# Editing a nanobody against a Nitrospiraceae ATPase

The binder covered a mostly helical surface of an ATPase from Nitrospiraceae, where leucine and isoleucine side chains lay among polar and charged ones beside an adjoining loop. The target sequence may represent a single domain of the protein. All structures and binding effects described here were computed, not measured.

Target sequence: MTIVVIGPETLRLGFESGGAEFVSTDTPQEALQRVLESSSKEGVGILLVASMFAQPIQTELDLIRATRPLPLILEIPDFEVKPREQSEWLSSITAIFGIKVS

Starting nanobody: QVQLQESGGGLVQAGGSLRLSCAASGNTSGIILTGWYRQAPGKEREFVASIFITGFTLYADSVKGRFTISRDNAKNTVYLQMNSLKPEDTAVYYCAVLDAASRNRDDFYDYWGQGTQVTVSS

Modelled complex:
């Protein structure tokens, strides 16, 4: 099972350091496209979507959630903080959901 | 159950246009997402475009500005208008649906069509 993070390039270092795969996006529309692409791949357990991109597409995300138990589609908070804090947040999420990264 | 039938493929010269159709039949009331994918020989299947029941549309970068996806609710048909076609668009085009009534699938999409060939010549 893998964790895929979908968000702006600024999140890459923190989340990759924590063991997630990272996919850069610049718009909510692009983020939804990446959700569909990642959801079609085997082994993806969690998709983490940056809140700034998830908010405009919540209805579409909810439709996907209603039809598939996996991957879990979660929002990550908008960070203005260092990559270490992002990596620590990821560790908390994996502990809460009982999912091992990589 | 849902059955999907693609049509509208064919041979066209570069710069030309085609309109593909994905006609859905059976119990279609649960369809929330229809997508178009394509696969060229020796390549992996790739995303082309999709439309949600909400009307939200998505396009792959390689087709933005050239392809348009739309839906006719009265006919249970999704269209892909393909303009300014290039030889690199040559592929078998498949439609697929995500159905809210479906349970426990290995694939993200619940139903796939048989495919329609698009060939773009120089």
């Amino acid at each position: 099972m893998t964790i895929v993070v979908i968000g702006p390039e600024t999140l890459r270092l923190g989340f990759e350091s924590g063991g997630a795969e990272f996919v850069s996006t610049d718009t909510p529309q692009e983020a939804l496209q990446r959700v569909l692409e990642s959801s079609s791949k085997e082994g993806v357990g969690i998709l983490l979507v940056a809140s700034m991109f998830a908010q405009p597409i919540q209805t579409e995300l909810d439709l996907i959630r209603a039809t598939r138990p996996l991957p879990l589609i979660l929002e990550i908070p908008d960070f203005e903080v260092k990559p270490r804090e992002q990596s620590e947040w990821l560790s908390s999420i994996t502990a809460i959901f009982g999912i091992k990264v990589s | 159950q849902v059955q999907l039938q693609e049509s509208g493929g064919g041979l066209v010269q570069a710069g030309g246009s085609l309109r593909l159709s994905c006609a859905a039949s059976g119990n279609t009331s649960g369809i929330i997402l229809t997508g178009w994918y394509r696969q060229a020989p020796g390549k992996e299947r790739e995303f082309v475009a999709s439309i949600f029941i909400t009307g939200f549309t998505l396009y792959a970068d390689s087709v933005k500005g050239r392809f348009t996806i739309s839906r006719d609710n009265a006919k249970n048909t999704v269209y892909l208008q393909m303009n300014s076609l290039k030889p690199e668009d040559t592929a078998v085009y498949y439609c697929a649906v995500l159905d809210a009534a479906s349970r426990n699938r290995d694939d993200f999409y619940d139903y796939w069509g048989q495919g329609t060939q698009v060939t773009v010549s120089s």

Numbering runs sequentially along each chain, without an antibody scheme. Every edit was to the binder and was made on the best design so far, initially the starting nanobody.

## 1. Leu58 to Trp

Modelled with the target, the Leu58 to Trp variant appeared to be a much weaker binder. In CDR2, the leucine had rested against target Gln29, Leu32, Gln33 and Leu36. Tryptophan gave no reliable pose, perhaps because its indole ring was too bulky for this helix face. The edit was dropped.

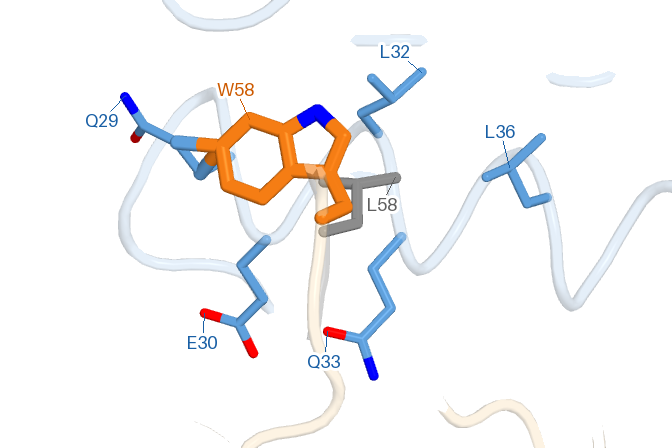
Leu58 to Trp near target Gln29, Leu32, Gln33 and Leu36, with the old side chain gray, the new one orange and target residues blue. Dashes in these pictures mark polar contacts in a single prediction; the description keeps to bonds found in a majority of the models.

## 2. Phe52 to Met and Thr54 to Ala

Once Phe52 to Met and Thr54 to Ala were made, the predicted interaction was severely undermined. Both lay in CDR2, where Phe52 had covered target Leu32, Leu36, Glu60 and Ile64, and Thr54 had hydrogen-bonded to target Glu60. The variant could not be placed confidently. Losing either the ring or the hydroxyl could explain this, and neither edit was kept.

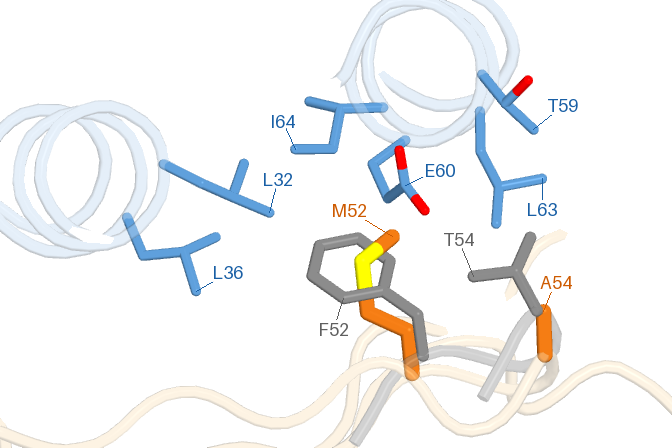
Phe52 to Met and Thr54 to Ala, with target Leu32, Leu36, Glu60 and Ile64.

## 3. Phe108 to Arg

Phe108 to Arg, in CDR3, was essentially neutral for predicted binding. The phenylalanine had contacted target Leu36, Ser39, Ser40, Ile64 and Arg68, with a backbone hydrogen bond to the last. Arginine only grazed target Ser40 and Arg68. Binder Thr54 gained target Thr59, while binder Leu58 lost target Leu36. The ring thus seemed dispensable, but the edit was not retained.

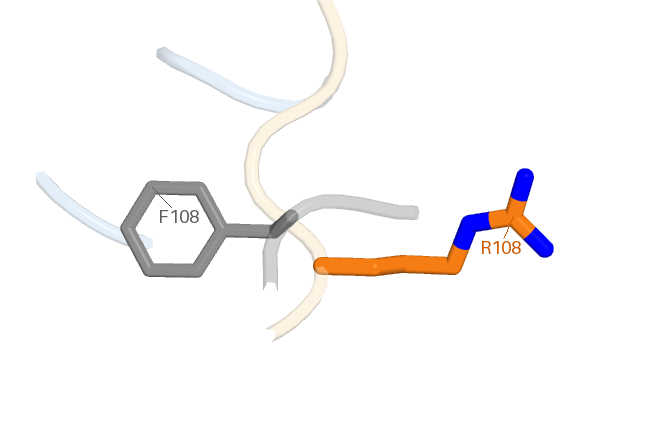
Phe108 to Arg, with the old binder laid onto the new pose and no target residue close enough to draw.

## 4. Ser50 to Phe

Swapped into the best design so far, Ser50 to Phe impaired predicted binding. The CDR2 serine had hardly reached target Leu36. Phenylalanine packed against that residue, but binder Leu58 lost contact with it, suggesting that the ring displaced existing packing. The edit was discarded.

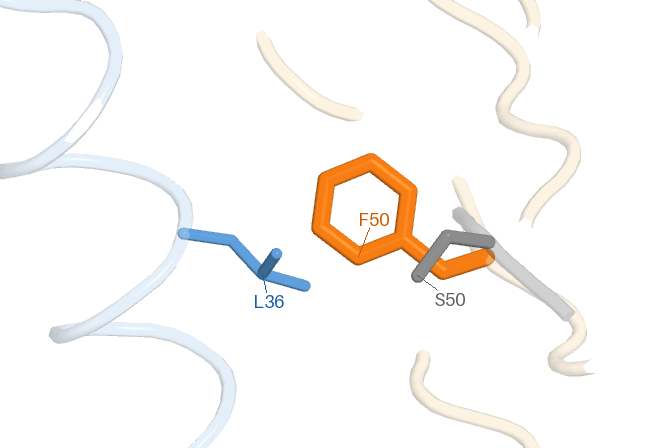
Ser50 to Phe beside target Leu36.

## 5. Ser50 to Pro and Asp107 to Met

With Ser50 to Pro and Asp107 to Met, the modelled grip was about as tight as before. Proline met target Leu36, while Met107 in CDR3 lost the aspartate's backbone hydrogen bond to target Arg68. Binder Phe47 gained target Leu36 and Glu37, and binder Arg105 gained target Pro69. However, binder Leu33 left target Leu36, and binder Phe56 and Leu58 left target Gln29. Gains and losses apparently cancelled, and neither edit was kept.

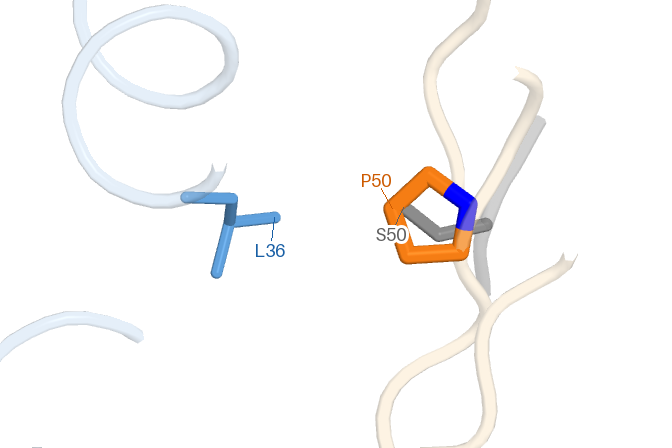
Ser50 to Pro beside target Leu36.

## 6. Arg105 to Tyr and Phe108 to Ser

The computed verdict on Arg105 to Tyr with Phe108 to Ser was beneficial. In CDR3, Arg105 had only brushed target Arg68, whereas tyrosine lay against target Arg68 and Pro69, plausibly replacing like-charge repulsion with ring packing. Ser108 kept only target Ser40 and the backbone hydrogen bond to target Arg68. Binder Ile53 and Thr54 gained target Leu63 and Thr59, respectively, while binder Leu58 lost target Leu36. The edits could not be credited separately, and both were carried forward.

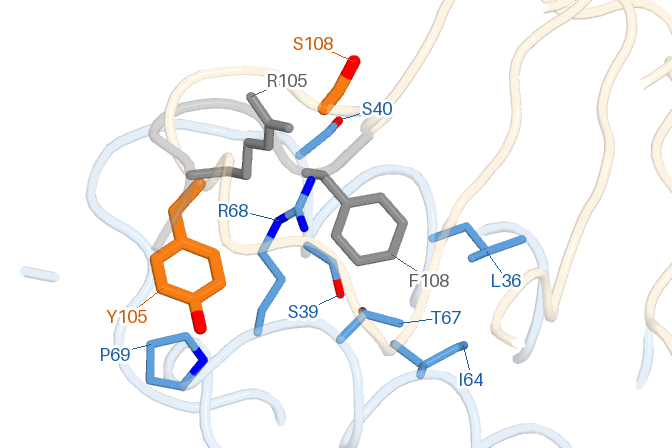
Arg105 to Tyr and Phe108 to Ser, with target Leu36, Ser40, Arg68 and Pro69.

## 7. Phe52 to Leu and Tyr105 to Pro

The variant carrying Phe52 to Leu and Tyr105 to Pro seemed a far weaker binder in the model. It lacked one ring that had bridged the target's helices and another that had met target Arg68 and Pro69, and no dependable pose emerged. Proline may also have distorted CDR3. Both edits were dropped.

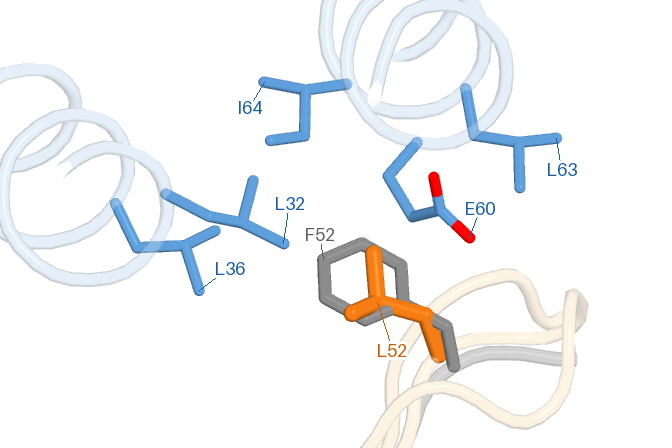
Phe52 to Leu, with the variant laid onto the earlier design's pose near target Leu32, Leu36, Glu60 and Ile64.

## 8. Ala100 to Gly and Ser108 to Phe

After Ala100 to Gly and Ser108 to Phe, the predicted interaction was roughly preserved. Ala100 in CDR3 had skimmed target Ala66 and Thr67, and glycine skimmed only the latter. Phe108 recovered target Leu36, Ser39, Ile64 and Arg68, while binder Ile53 lost target Leu63. The broader packing brought no net advantage in this pairing, and neither edit was adopted.

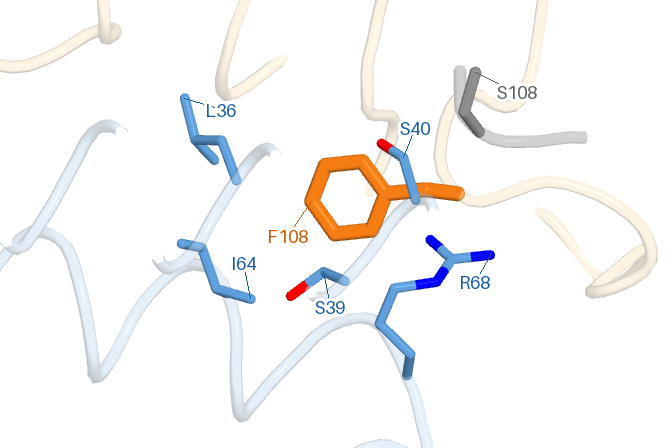
Ser108 to Phe, with target Leu36, Ser39, Ser40, Ile64 and Arg68.

## 9. Tyr105 to Phe and Asp110 to Leu

Tyr105 to Phe with Asp110 to Leu amounted to a large loss for predicted binding. These CDR3 edits removed the hydroxyl from the ring beside target Arg68 and Pro69, and the carboxylate that had formed a salt bridge with target Arg68. The pose became uncertain, leaving the cause unresolved. Both were discarded.

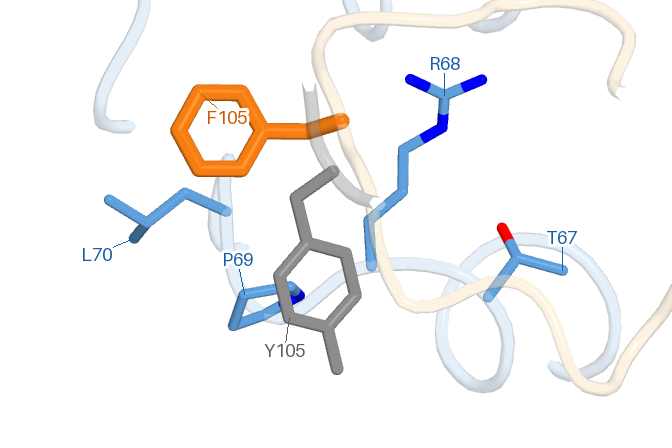
Tyr105 to Phe near target Thr67, Arg68, Pro69 and Leu70.

## 10. Leu33 to Phe and Leu98 to Met

Introducing Leu33 to Phe and Leu98 to Met sharply impaired modelled binding. Binder Leu33 in CDR1 had touched target Leu36, and Leu98 in CDR3 had touched target Thr67. No convincing pose was found. Both replacements were hydrophobic, so shape may have been the difficulty. Both leucines stayed.

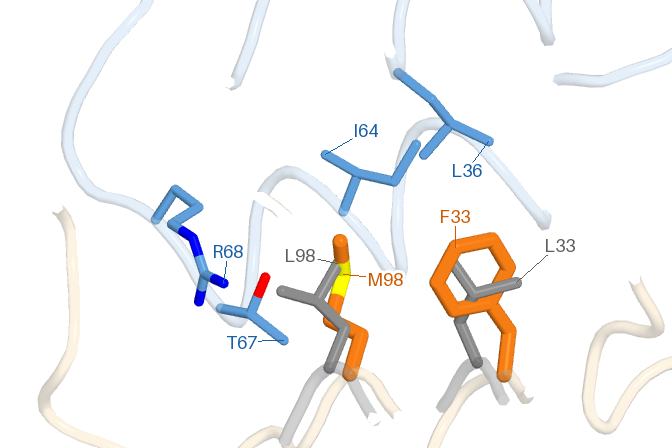
Leu33 to Phe and Leu98 to Met, with target Leu36, Ile64, Thr67 and Arg68.

## 11. Phe52 to Met and Tyr59 to His

With Phe52 to Met and Tyr59 to His, the predicted grip was far looser, and the placement was unreliable. Tyr59 in CDR2 had scarcely touched target Gln33, so losing the Phe52 ring between the target's helices was the likelier cause, although it was not isolated. Neither edit was kept.

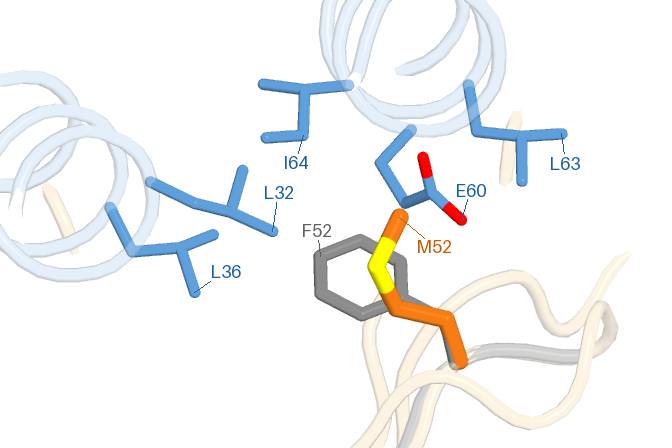
Phe52 to Met, with the variant laid onto the earlier design's pose near target Leu32, Leu36, Glu60 and Ile64.

## 12. Thr57 to Leu and Tyr105 to Asp

Thr57 to Leu with Tyr105 to Asp was computed to be detrimental. Binder position 57 in CDR2 had no stable contact before or after. Asp105 gave up the tyrosine's packing against target Arg68 and Pro69 without forming a lasting salt bridge, suggesting that opposite charge alone was no substitute. Both edits were dropped.

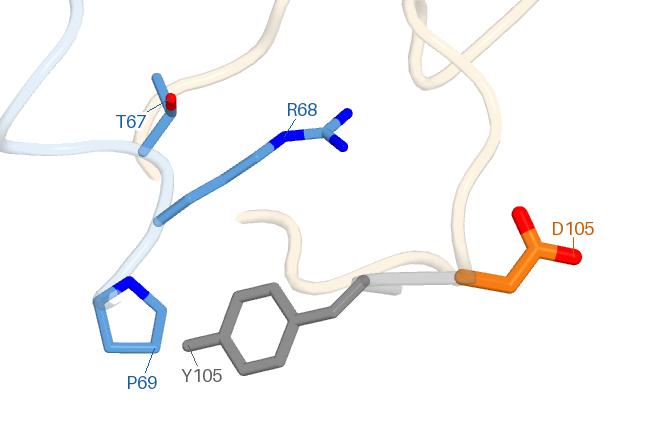
Tyr105 to Asp near target Thr67, Arg68 and Pro69.

## 13. Phe52 to Leu and Asp107 to Glu

In the modelled complex, the variant with Phe52 to Leu and Asp107 to Glu appeared to bind more weakly. It adopted a different pose. Leu52 met target Gln29, Ile57 and Glu60, abandoning target Leu32, Leu36 and Ile64. Glu107 traded the backbone hydrogen bond to target Arg68 for a salt bridge with target Arg34. The new contacts apparently did not compensate, and the edits were discarded.

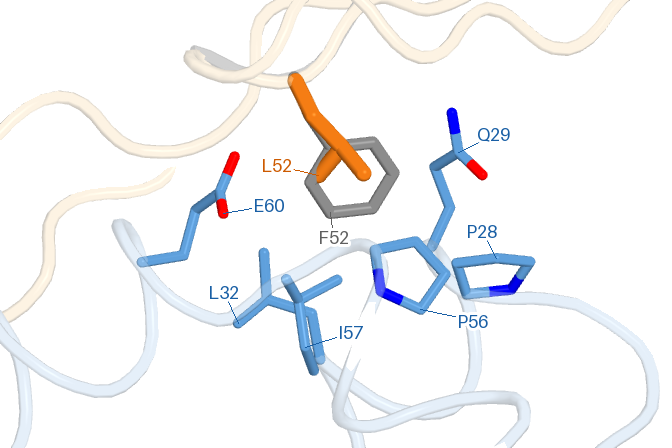
Phe52 to Leu, with the old binder laid onto the new pose near target Gln29, Leu32, Ile57 and Glu60.

## 14. Ile32 to Val and Ala100 to Arg

Once Ile32 to Val and Ala100 to Arg were made, the predicted interaction was strengthened. In CDR1, the smaller valine kept target Leu63 but lost target Thr67. Arg100 packed against target Ala66, which alanine had only skimmed, possibly using the nonpolar stem of its longer side chain. Neither edit was isolated, and both were carried forward.

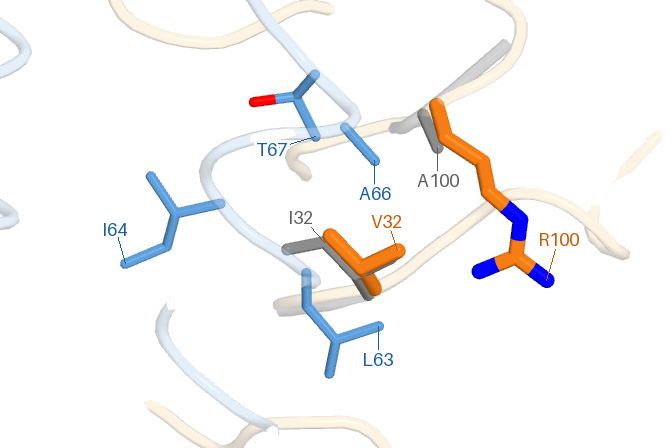
Ile32 to Val and Ala100 to Arg, with target Leu63, Ile64, Ala66 and Thr67.

## 15. Arg103 to Glu

Arg103 to Glu made little difference to predicted binding. Neither side chain at this CDR3 position held a consistent contact with the target, which probably explains why the charge reversal was tolerated. It was not retained.

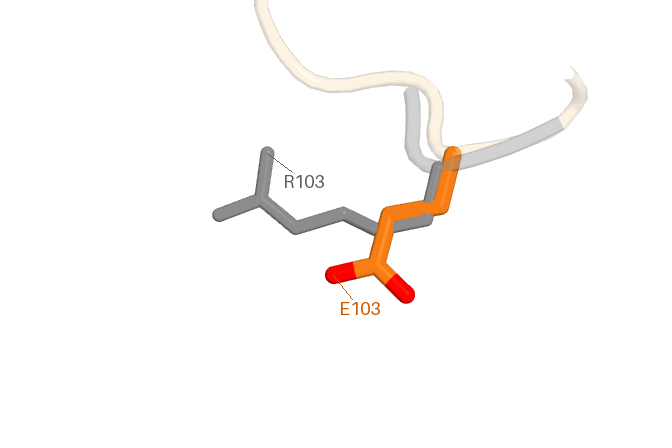
Arg103 to Glu, with no target residue close enough to draw.

## 16. Ser108 to Leu

Placed in the best design so far, Ser108 to Leu boosted predicted binding. Leucine exchanged the serine's contact with target Ser40 for one with target Leu36 and kept the backbone hydrogen bond to target Arg68. Binder Ser102 gained target Thr67. Binder Ile53 lost target Leu63, binder Arg100 loosened from target Ala66, and binder Asp110 lost its salt bridge. The snug nonpolar pairing of two leucines may have outweighed these losses. The edit was carried forward.

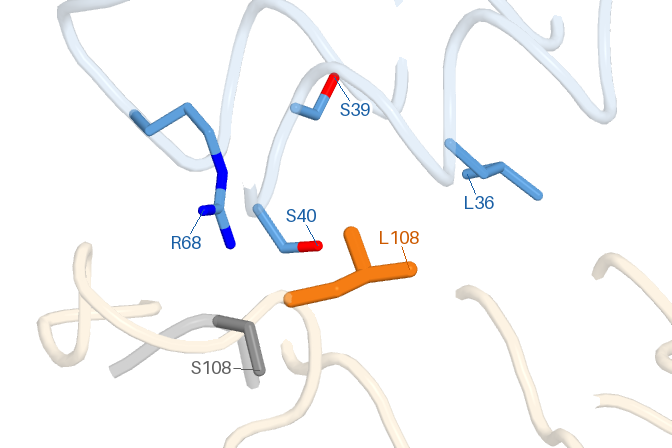
Ser108 to Leu, with target Leu36, Ser39, Ser40 and Arg68.

## 17. Phe52 to Arg and Leu58 to Lys

With Phe52 to Arg and Leu58 to Lys, the computed grip was much looser. Both original side chains had packed around target Leu32, and no trustworthy pose survived their replacement. Burying positive charges against this largely nonpolar patch was probably costly, despite nearby target Glu60. Both edits were dropped.

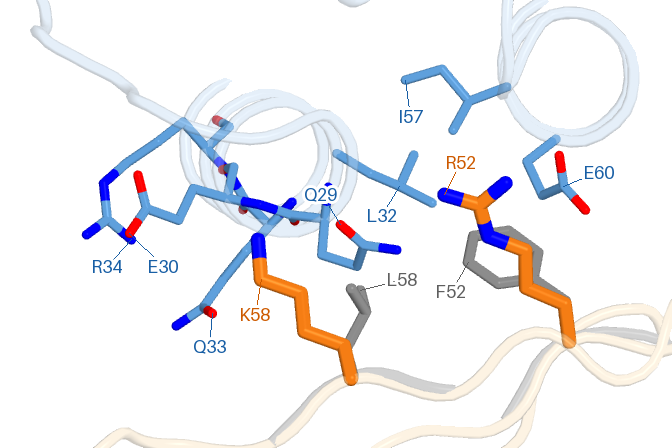
Phe52 to Arg and Leu58 to Lys, with the variant laid onto the earlier design's pose near target Gln29, Leu32, Gln33 and Glu60.

## 18. Arg100 to Ala and Tyr105 to Arg

The predicted verdict on Arg100 to Ala with Tyr105 to Arg was strongly detrimental. Arg100 had lightly touched target Leu63, Ala66 and Thr67, while alanine brushed only the last. Arg105 replaced the packing against target Arg68 and Pro69 with a hydrogen bond to the backbone of target Thr67, and binder Ser102 lost that threonine. The new bond seemed a poor exchange, although either reversion could have contributed. Neither was kept.

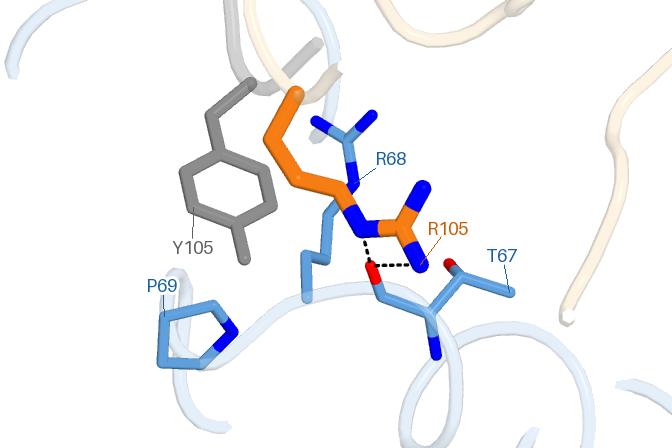
Tyr105 to Arg near target Thr67, Arg68 and Pro69.

## 19. Thr54 to His and Ser102 to Leu

The variant with Thr54 to His and Ser102 to Leu was modelled as a much weaker binder. His54 preserved the contacts with target Thr59 and Glu60, including the hydrogen bond, while Leu102 in CDR3 drew back from target Thr67. Binder Ile53 gained target Leu63, and binder Leu108 gained target Ser40. These contacts did not explain so large a loss. Both edits were discarded.

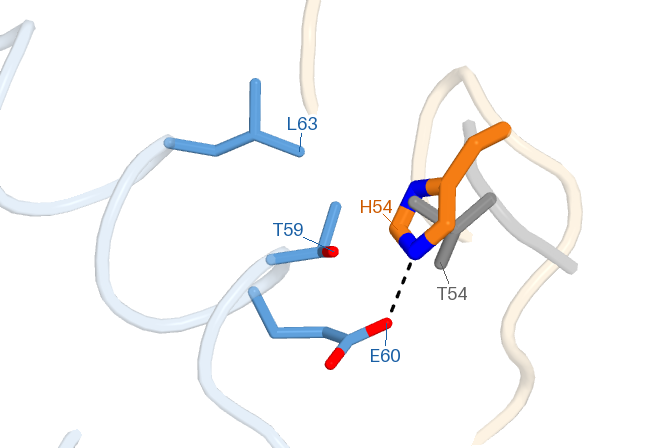
Thr54 to His, with target Thr59, Glu60 and Leu63.

## The best design and what the target favored

Design 16 was the best overall, with a confidently modelled interface and far better predicted binding than the start. Its net edits were Ile32 to Val, Ala100 to Arg, Arg105 to Tyr and Phe108 to Leu.

Final nanobody: QVQLQESGGGLVQAGGSLRLSCAASGNTSGIVLTGWYRQAPGKEREFVASIFITGFTLYADSVKGRFTISRDNAKNTVYLQMNSLKPEDTAVYYCAVLDRASRNYDDLYDYWGQGTQVTVSS

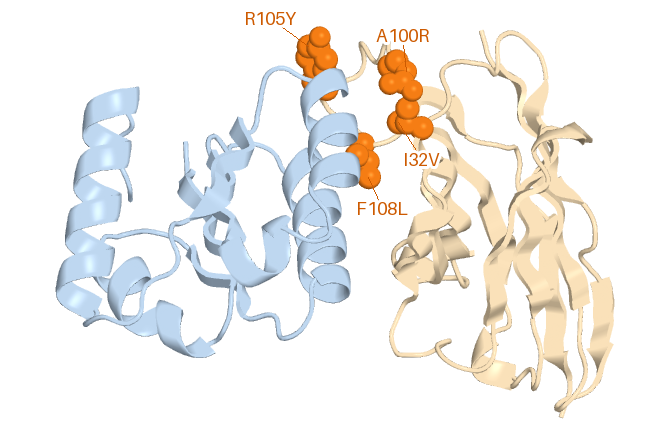
The final complex, with the target pale blue, the binder pale orange and side chains that differ from the start as orange spheres.

The predictions favored a close-fitting hydrophobic core over target Leu32, Leu36 and Ile64, supplied by binder Phe52 and Leu58 together with Leu33, Phe56 and Leu108. Every design that replaced Phe52 fared worse, although each carried a second edit. Binder position 108 tolerated varied side chains, with leucine preferred to serine.

Around this core, binder Thr54 offered a hydrogen bond to target Glu60, Val32 met target Leu63, and Leu98 and Ser102 met target Thr67. At the target's loop, the favored designs laid binder Tyr105 against Arg68 and Pro69 and held Arg68 through backbone hydrogen bonds from binder positions 107 and 108. The salt bridge from binder Asp110 appeared dispensable in the final design.

The predictions argued against bulky rings at binder positions 50 and 58, against charges in the hydrophobic core, and against giving up the tyrosine at binder position 105. Added contacts alone were no guarantee of better predicted binding, especially where they displaced existing packing.